Residue changes in a nanobody against a ParB/Sulfiredoxin domain-containing protein

The target was a bacterial ParB/Sulfiredoxin domain-containing protein, and the binder was a nanobody of 116 residues. Both chains are numbered sequentially from their first residue, so the nanobody numbers do not follow an antibody scheme. Structures and binding outcomes alike were computed by models; nothing here was measured.

Target sequence: MRERIEKEKKMPKIPQIIKDVGFDFHWSEEKVWKLEVAITEMDIRELLWHFDVPFLDAKGERYNLTPREMMEHPDEHPEEHTRTLNADMRYPLDIMENKGRWLMLDGLHRLMKAYLNAEKSVRVRIIPRERIPEIVQ

Starting nanobody sequence: EVQLVESGGGLVQAGGSLRLSCAASGSISSVLAVGWYRQAPGKQRVVVASISSLGKLNYSNSVKGRFTISRDNAKNTVYLQMNSLKPEDTAVYYCWLERFFFREYWGQGTQVTVSS

Backbone model:
Amino acid sequence: MRERIEKEKKMPKIPQIIKDVGFDFHWSEEKVWKLEVAITEMDIRELLWHFDVPFLDAKGERYNLTPREMMEHPDEHPEEHTRTLNADMRYPLDIMENKGRWLMLDGLHRLMKAYLNAEKSVRVRIIPRERIPEIVQ
Amino acid sequence: EVQLVESGGGLVQAGGSLRLSCAASGSISSVLAVGWYRQAPGKQRVVVASISSLGKLNYSNSVKGRFTISRDNAKNTVYLQMNSLKPEDTAVYYCWLERFFFREYWGQGTQVTVSS
Repeated sequence: MRERIEKEKKMPKIPQIIKDVGFDFHWSEEKVWKLEVAITEMDIRELLWHFDVPFLDAKGERYNLTPREMMEHPDEHPEEHTRTLNADMRYPLDIMENKGRWLMLDGLHRLMKAYLNAEKSVRVRIIPRERIPEIVQ
Repeated sequence: EVQLVESGGGLVQAGGSLRLSCAASGSISSVLAVGWYRQAPGKQRVVVASISSLGKLNYSNSVKGRFTISRDNAKNTVYLQMNSLKPEDTAVYYCWLERFFFREYWGQGTQVTVSS
């Protein structure tokens, strides 16, 4: 029984593209929020690559919808569109360098809303990789 | 492909008003932004005003309080109401539309000339 449960924990539904770009650790958003990190501004173009990765959910399944598809067809994805419209832009994005790019720890819907408002820069907190032990779960 | 057709330009005395219109052909669903740029003689084309897909309005500092951008979604038309015109507003005004992910479309431009 434990061996079957552990095999199922390998999350067979995670697309390879997410594994290729993603973090190799799990983190707590709450622990990230508790960090004291300065807010700075970043050109939104540094983050738009997220829009071609299936980070969103559709039809009751996880990681099967890209932000690009959702934004191009919002009527087909009302739940994710509503979450985007309701994103609270007062809070900066939390990002970390990973494999040569800035990868979102928290704030994908805020990024999408900023983009839909034609914002050219976004407020970010750049979390140093040395802080990973403080945020892992 | 989207085609943009501007109208409403012309010659006007300083202090006067003009209203520019831009009709878009075809579907403009999934439009990131629509708006107006202008290019004065010998200068770079610069943004004047825009409307985002979520309805956020943006104006350059030089036109705030004098120009008003609006959109009629049923007619696929964007308007620029230009009040209190100055000779410095003399330029070719271009309608502009950005579809998602860096696809831009431009009109051919309409001349606005403001005389003193």

In the starting model, all three binding loops of the nanobody met a target surface built largely from helices. Its center was the target stretch Tyr115, Leu116 and Asn117, followed by Ala118 and Glu119. From the first loop, binder Leu32 sat against Tyr115 and Leu116. From the second, Ser52 hydrogen-bonded to Asn117, Ser53 to the backbone of Leu116, and Lys56 formed a salt bridge with Glu119, while Leu54 lay against Leu85, Leu116 and Asn117. From the third, Phe100, Phe101 and Phe102 covered a greasy area that included Phe51, Met71 and Tyr115, and Glu98 paired with Lys120. Each candidate below was built on the best design so far, called the parent.

The first candidate carried arginine in place of Asn58, in the second loop. Relative to the parent, this change made the nanobody a better predicted binder of the target, and it was carried forward. Asn58 had made no steady contact. Arg58 formed a salt bridge with Glu119, and its side chain hydrogen-bonded to the backbone of Asn117. Phe101 lost its packing on Met71 and Glu72, but a new pairing of opposite charges probably outweighed that.

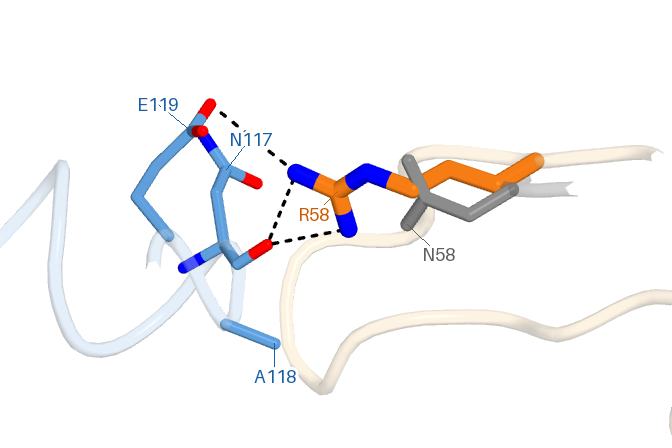
Close-up of arginine in place of Asn58, with target residues Asn117, Ala118 and Glu119; the old side chain is gray, the new one orange and the target blue. Throughout, dashed lines are the polar contacts of just the one model drawn; a bond that most other predictions lack is treated as absent in the text.

The next candidate had isoleucine in place of Leu57. All told, the variant was predicted to bind the target about as the parent did, and the parent was kept. Neither side chain touched the target steadily. The two are also alike in size and greasiness, which likely explains the small effect.

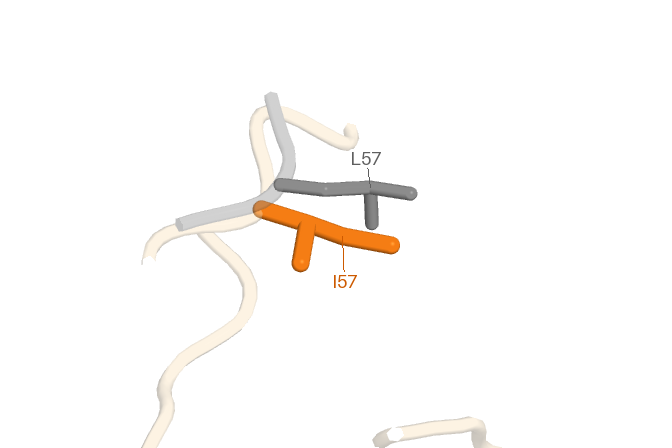
Close-up of isoleucine in place of Leu57, where no target residue is close enough to be drawn.

Two second-loop changes followed together: glycine in place of Leu54 and leucine in place of Arg58. The pair weakened predicted binding by a large margin, and the parent stayed. Leu54 had packed on Leu85, Leu116 and Asn117, and Arg58 had held Glu119. The model could no longer place the nanobody with confidence, so the new contacts cannot be read. Glycine has no side chain to fill a greasy site and leucine has no charge to offer a glutamate; either loss may have contributed.

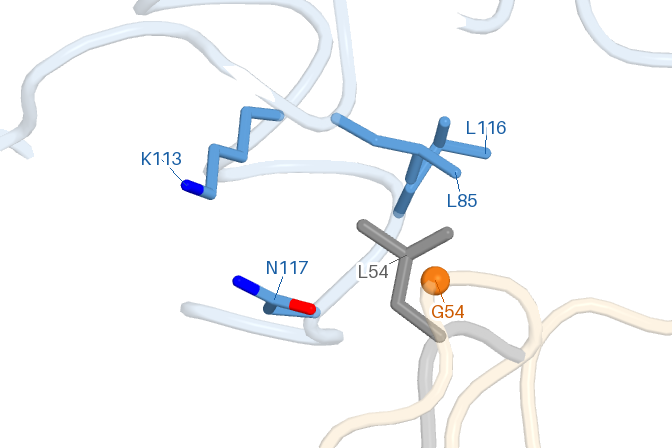
Close-up of glycine in place of Leu54, with target residues Leu85, Lys113, Leu116 and Asn117.

Glutamate in place of Ser30 was then combined with tryptophan in place of Phe100. With both changes, the nanobody was predicted to bind the target less readily, and neither was kept. Residue 30 touched nothing steadily before or after, and Trp100 rested on Tyr115 and Leu116 just as Phe100 had. The contacts therefore do not explain the loss.

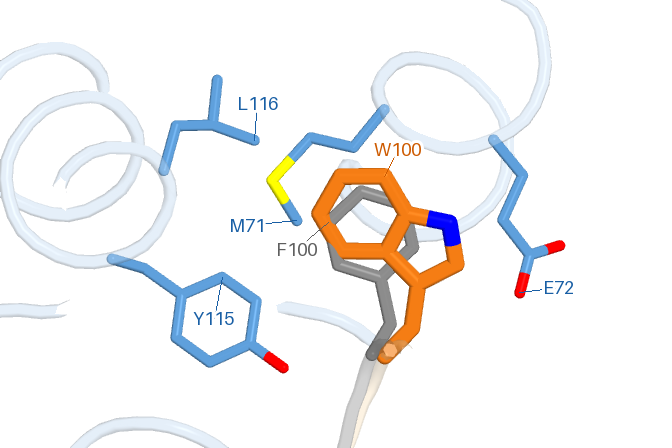
Close-up of tryptophan in place of Phe100, with target residues Met71, Glu72, Tyr115 and Leu116.

Another candidate paired histidine in place of Ser52 with lysine in place of Arg58. The consequence for predicted complex formation was a large loss, and the parent was retained. Ser52 had packed on and hydrogen-bonded to Asn117, and Arg58 had bridged to Glu119. No trustworthy placement emerged for the new pair. Lysine keeps the positive charge, so charge alone does not account for the result; the bulkier histidine may have fitted poorly where a small serine had been.

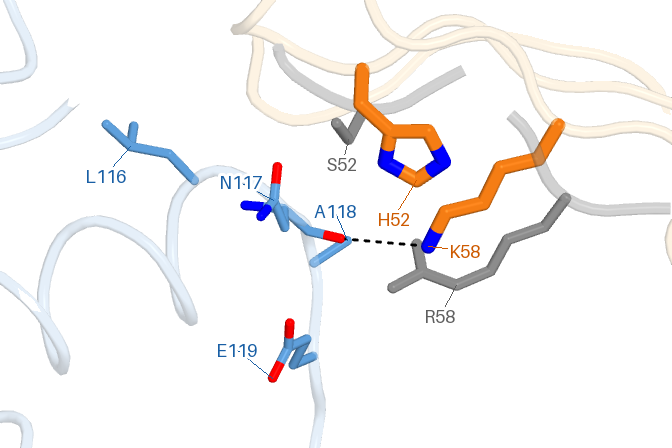
Close-up of histidine in place of Ser52 and lysine in place of Arg58, with target residues Leu116, Asn117, Ala118 and Glu119.

Methionine in place of Leu32 was tried with valine in place of Phe102. Relative to the parent, these changes made a far poorer predicted binder, and they were dropped. Leu32 had packed on Tyr115 and Leu116, and Phe102 on Arg45 and Leu48. The predicted placement was again unreliable. Both replacements are greasy, so polarity was not the problem; a change of shape at either site may have been.

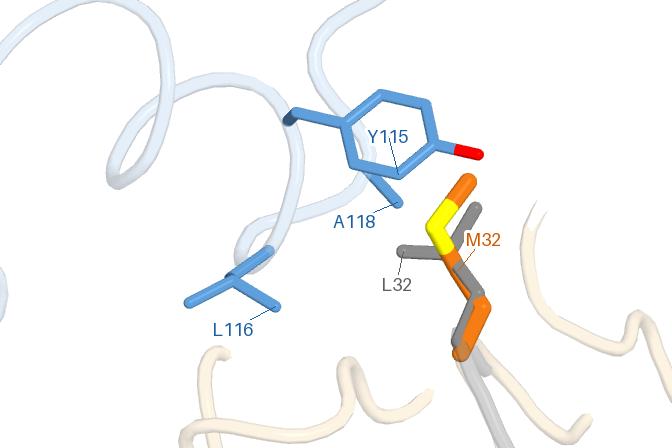
Close-up of methionine in place of Leu32, with target residues Tyr115, Leu116 and Ala118.

Glutamine in place of Arg58 was tested alone. All told, the variant was predicted to bind the target more weakly, and the parent kept its arginine. Gln58 made only fleeting contact with Asn117 and Glu119, where Arg58 had made a salt bridge and a hydrogen bond. Glutamine is polar but uncharged, so it cannot replace the salt bridge, which is the likely reason for the loss.

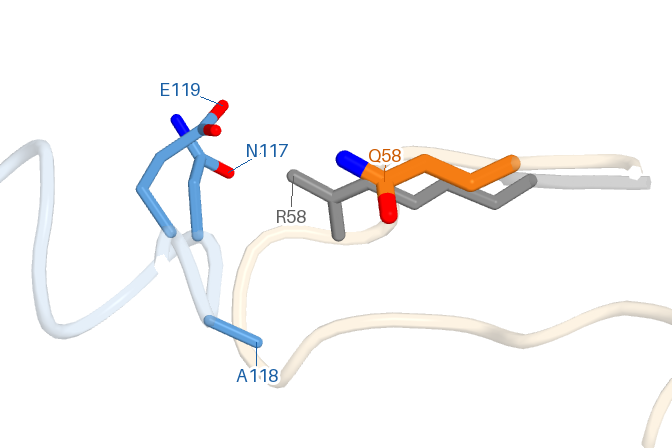
Close-up of glutamine in place of Arg58, with target residues Asn117, Ala118 and Glu119.

Lysine in place of Ser53 came with glutamate in place of Arg103. Together they strengthened predicted binding to the target, and both were carried forward. The serine side chain's hydrogen bond to the backbone of Leu116 was gone, but the link between the two backbones remained, and Lys53 now packed on Leu116. The long, partly greasy lysine chain may suit that leucine. Residue 103 had no steady contact in either form, and its share of the gain is unknown.

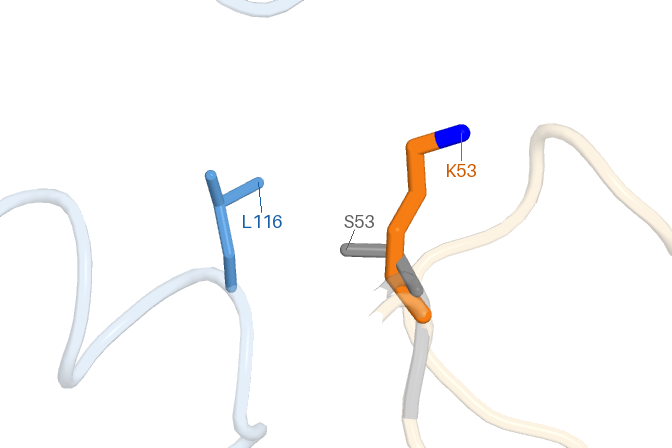
Close-up of lysine in place of Ser53, with target residue Leu116.

Serine in place of Arg58 was joined by glutamine in place of Phe101. With these changes, the nanobody was predicted to bind the target far less readily, and the parent stood. Ser58 reached nothing steadily. Gln101 kept the hydrogen bond from its own backbone to Tyr115 but lost the packing on Phe51, Arg68 and Tyr115. Phe100 also left Leu116, while Phe102 picked up Ile44, Tyr115 and Lys120. Those gains evidently did not compensate for losing a charge and an aromatic ring together.

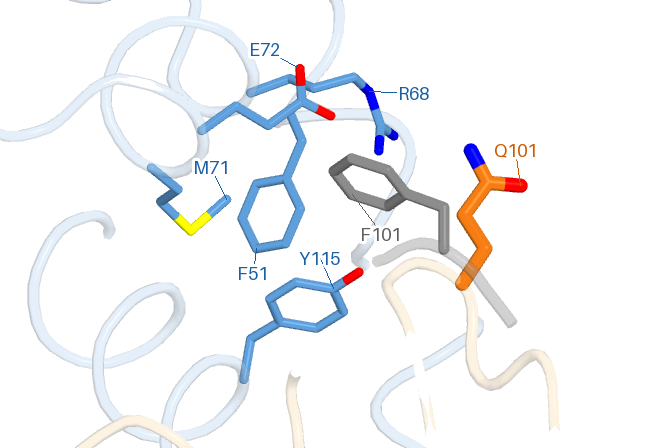
Close-up of glutamine in place of Phe101, with target residues Phe51, Arg68, Met71, Glu72 and Tyr115.

Tyrosine in place of Phe100 and arginine in place of Phe101 were introduced together. The consequence for predicted complex formation was a loss, and neither change was adopted. Tyr100 gained a side-chain hydrogen bond to the backbone of Met71 and still packed on Glu72 and Tyr115, but no longer on Met71 or Leu116. Arg101 retained the backbone hydrogen bond to Tyr115, yet lost the ring's packing and sat near the target's Arg68. Repulsion between like charges probably hurt.

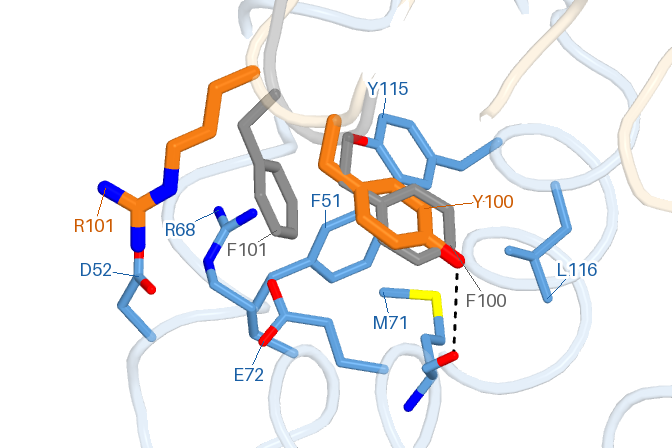
Close-up of tyrosine in place of Phe100 and arginine in place of Phe101, with target residues Phe51, Asp52, Arg68, Met71, Glu72, Tyr115 and Leu116.

Valine in place of Ala33 was combined with leucine in place of Phe100. Relative to the parent, the two changes made a better predicted binder of the target, and both were carried forward. Ala33 had only grazed Ala118, whereas Val33 packed on it, as its larger greasy side chain might allow. Leu100 touched less than Phe100, keeping Glu72 and Tyr115 but not Met71 or Leu116. Around them, Leu54 gained Lys113, and Phe101 gained Met71 and Glu72 while losing Phe51; Phe102 lost Arg45. The two effects cannot be separated.

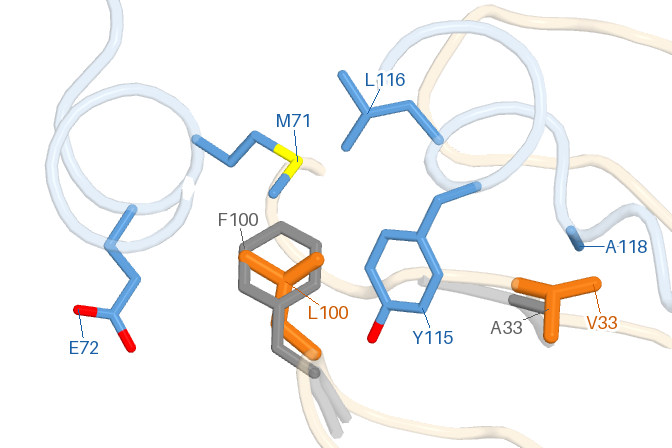
Close-up of leucine in place of Phe100 and valine in place of Ala33, with target residues Met71, Glu72, Tyr115, Leu116 and Ala118.

Phenylalanine in place of Leu32 was tried with isoleucine in place of Arg58. All told, the variant was predicted to bind the target much more weakly, and the parent remained. The parent's Leu32 lay on Tyr115 and Leu116, and its Arg58 held Glu119. The model found no dependable arrangement for the replacements. Isoleucine cannot carry the lost charge, and the bulkier ring at 32 may also have been unwelcome.

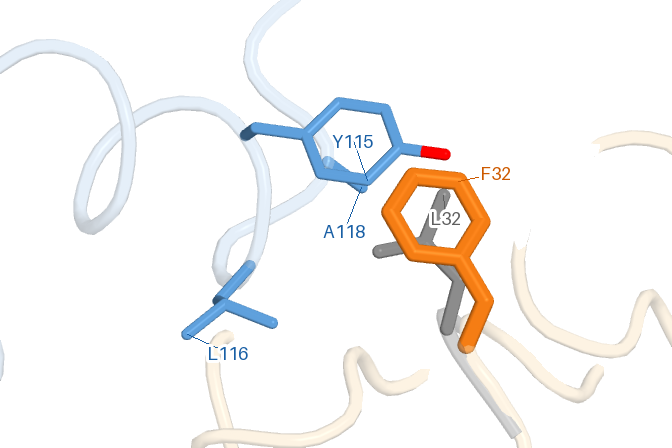
Close-up of phenylalanine in place of Leu32, with target residues Tyr115, Leu116 and Ala118.

Serine in place of Gly55 accompanied tyrosine in place of Arg58. The pair weakened predicted binding to the target, and the parent was kept. Residue 55 brushed Asn117 in both forms. Tyr58 made no steady contact, so the links to Glu119 and the backbone of Asn117 disappeared; Leu54 also lost Lys113, and Leu100 lost Tyr115. An uncharged tyrosine is a poor substitute for arginine beside a glutamate, which probably accounts for part of the result.

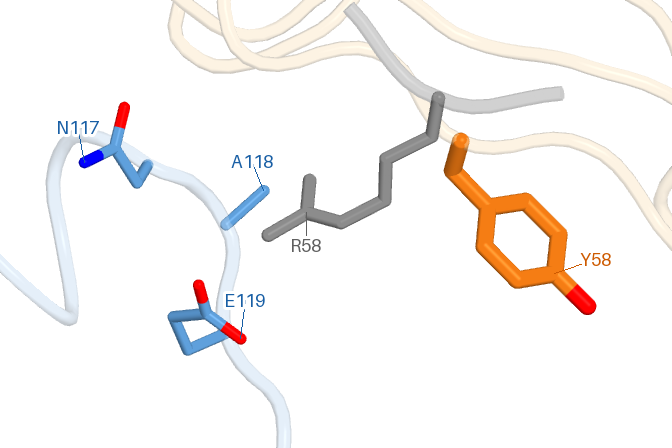
Close-up of tyrosine in place of Arg58, with target residues Asn117, Ala118 and Glu119.

Methionine in place of Leu32 returned, now with isoleucine in place of Ser52. With both, the nanobody was predicted to bind the target far less readily, and neither was retained. Leu32's packing on Tyr115 and Leu116 and Ser52's hydrogen bond to Asn117 were both put at stake, and no reliable placement resulted. Isoleucine cannot form a side-chain hydrogen bond, a plausible part of the loss.

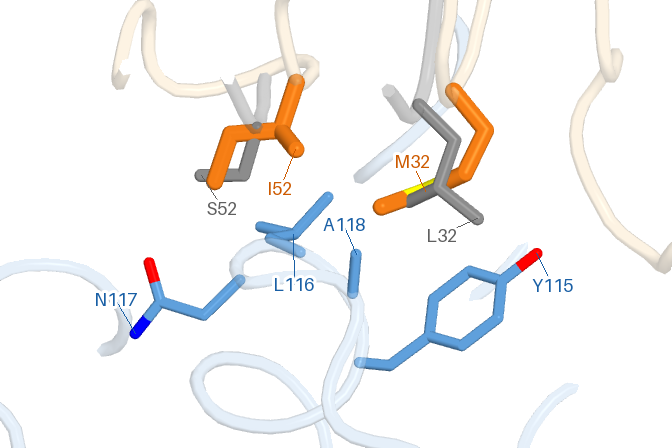
Close-up of methionine in place of Leu32 and isoleucine in place of Ser52, with target residues Tyr115, Leu116, Asn117 and Ala118.

Glycine in place of Leu32 was combined with methionine in place of Leu54. The consequence for predicted complex formation was a large loss, and the parent was unchanged. The two leucines had together covered Leu85, Lys113, Tyr115, Leu116 and Asn117. The altered nanobody had no confidently predicted placement. Removing the side chain at 32 likely left greasy target surface uncovered, though the methionine may have contributed.

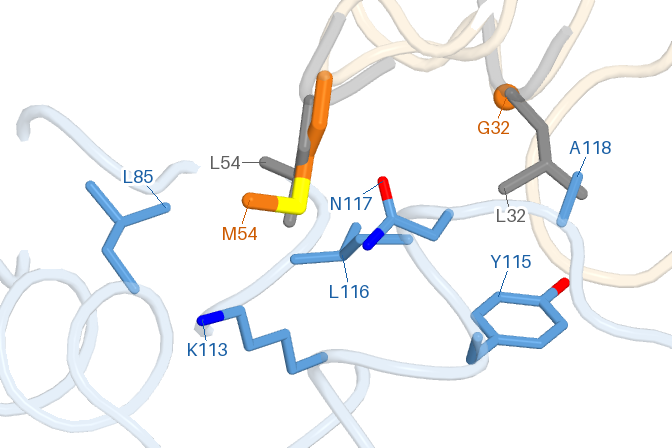
Close-up of methionine in place of Leu54 and glycine in place of Leu32, with target residues Leu85, Lys113, Tyr115, Leu116, Asn117 and Ala118.

The best design overall therefore carried Val33, Lys53, Arg58, Leu100 and Glu103, and it was predicted to bind far better than the starting nanobody, with a confidently modelled interface.

Final nanobody sequence: EVQLVESGGGLVQAGGSLRLSCAASGSISSVLVVGWYRQAPGKQRVVVASISKLGKLRYSNSVKGRFTISRDNAKNTVYLQMNSLKPEDTAVYYCWLERLFFEEYWGQGTQVTVSS

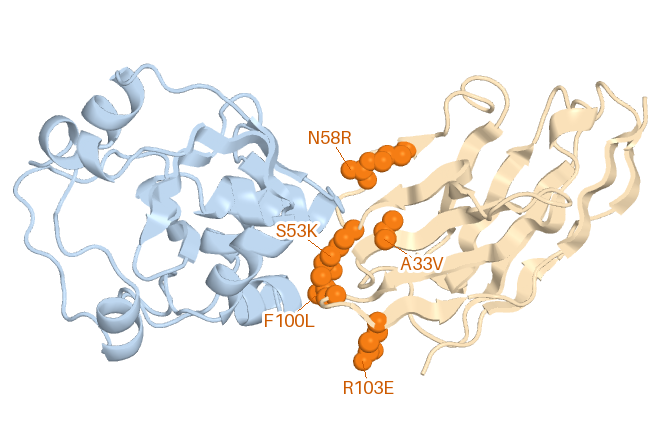
The whole final complex, with the target pale blue, the binder pale orange and the side chains that differ from the start shown as orange spheres.

For this target, the predictions favor a nanobody that covers Tyr115 and Leu116 with greasy side chains and meets Glu119 with positive charge. The clearest position is 58, where arginine surpassed asparagine and, tested singly, glutamine; leucine, lysine, serine, isoleucine and tyrosine also fared worse there, though always beside another change. Lys56 offered Glu119 a second positive partner and was never varied. Leucine appears to suit positions 32 and 54, and a small, hydrogen-bonding serine position 52, since every replacement tried at these sites did badly, but again only in pairs. At 101, phenylalanine looks preferable to polar glutamine or to arginine, which faces the target's Arg68. Position 100 accepted leucine in a winning pair, while tryptophan and tyrosine appeared in losing ones. Val33 and Lys53 are promising on the same paired evidence. The predictions advise against giving up the charge at 58, emptying the greasy sites at 32 and 54, or expecting much from a like-for-like swap at 57, which touches nothing.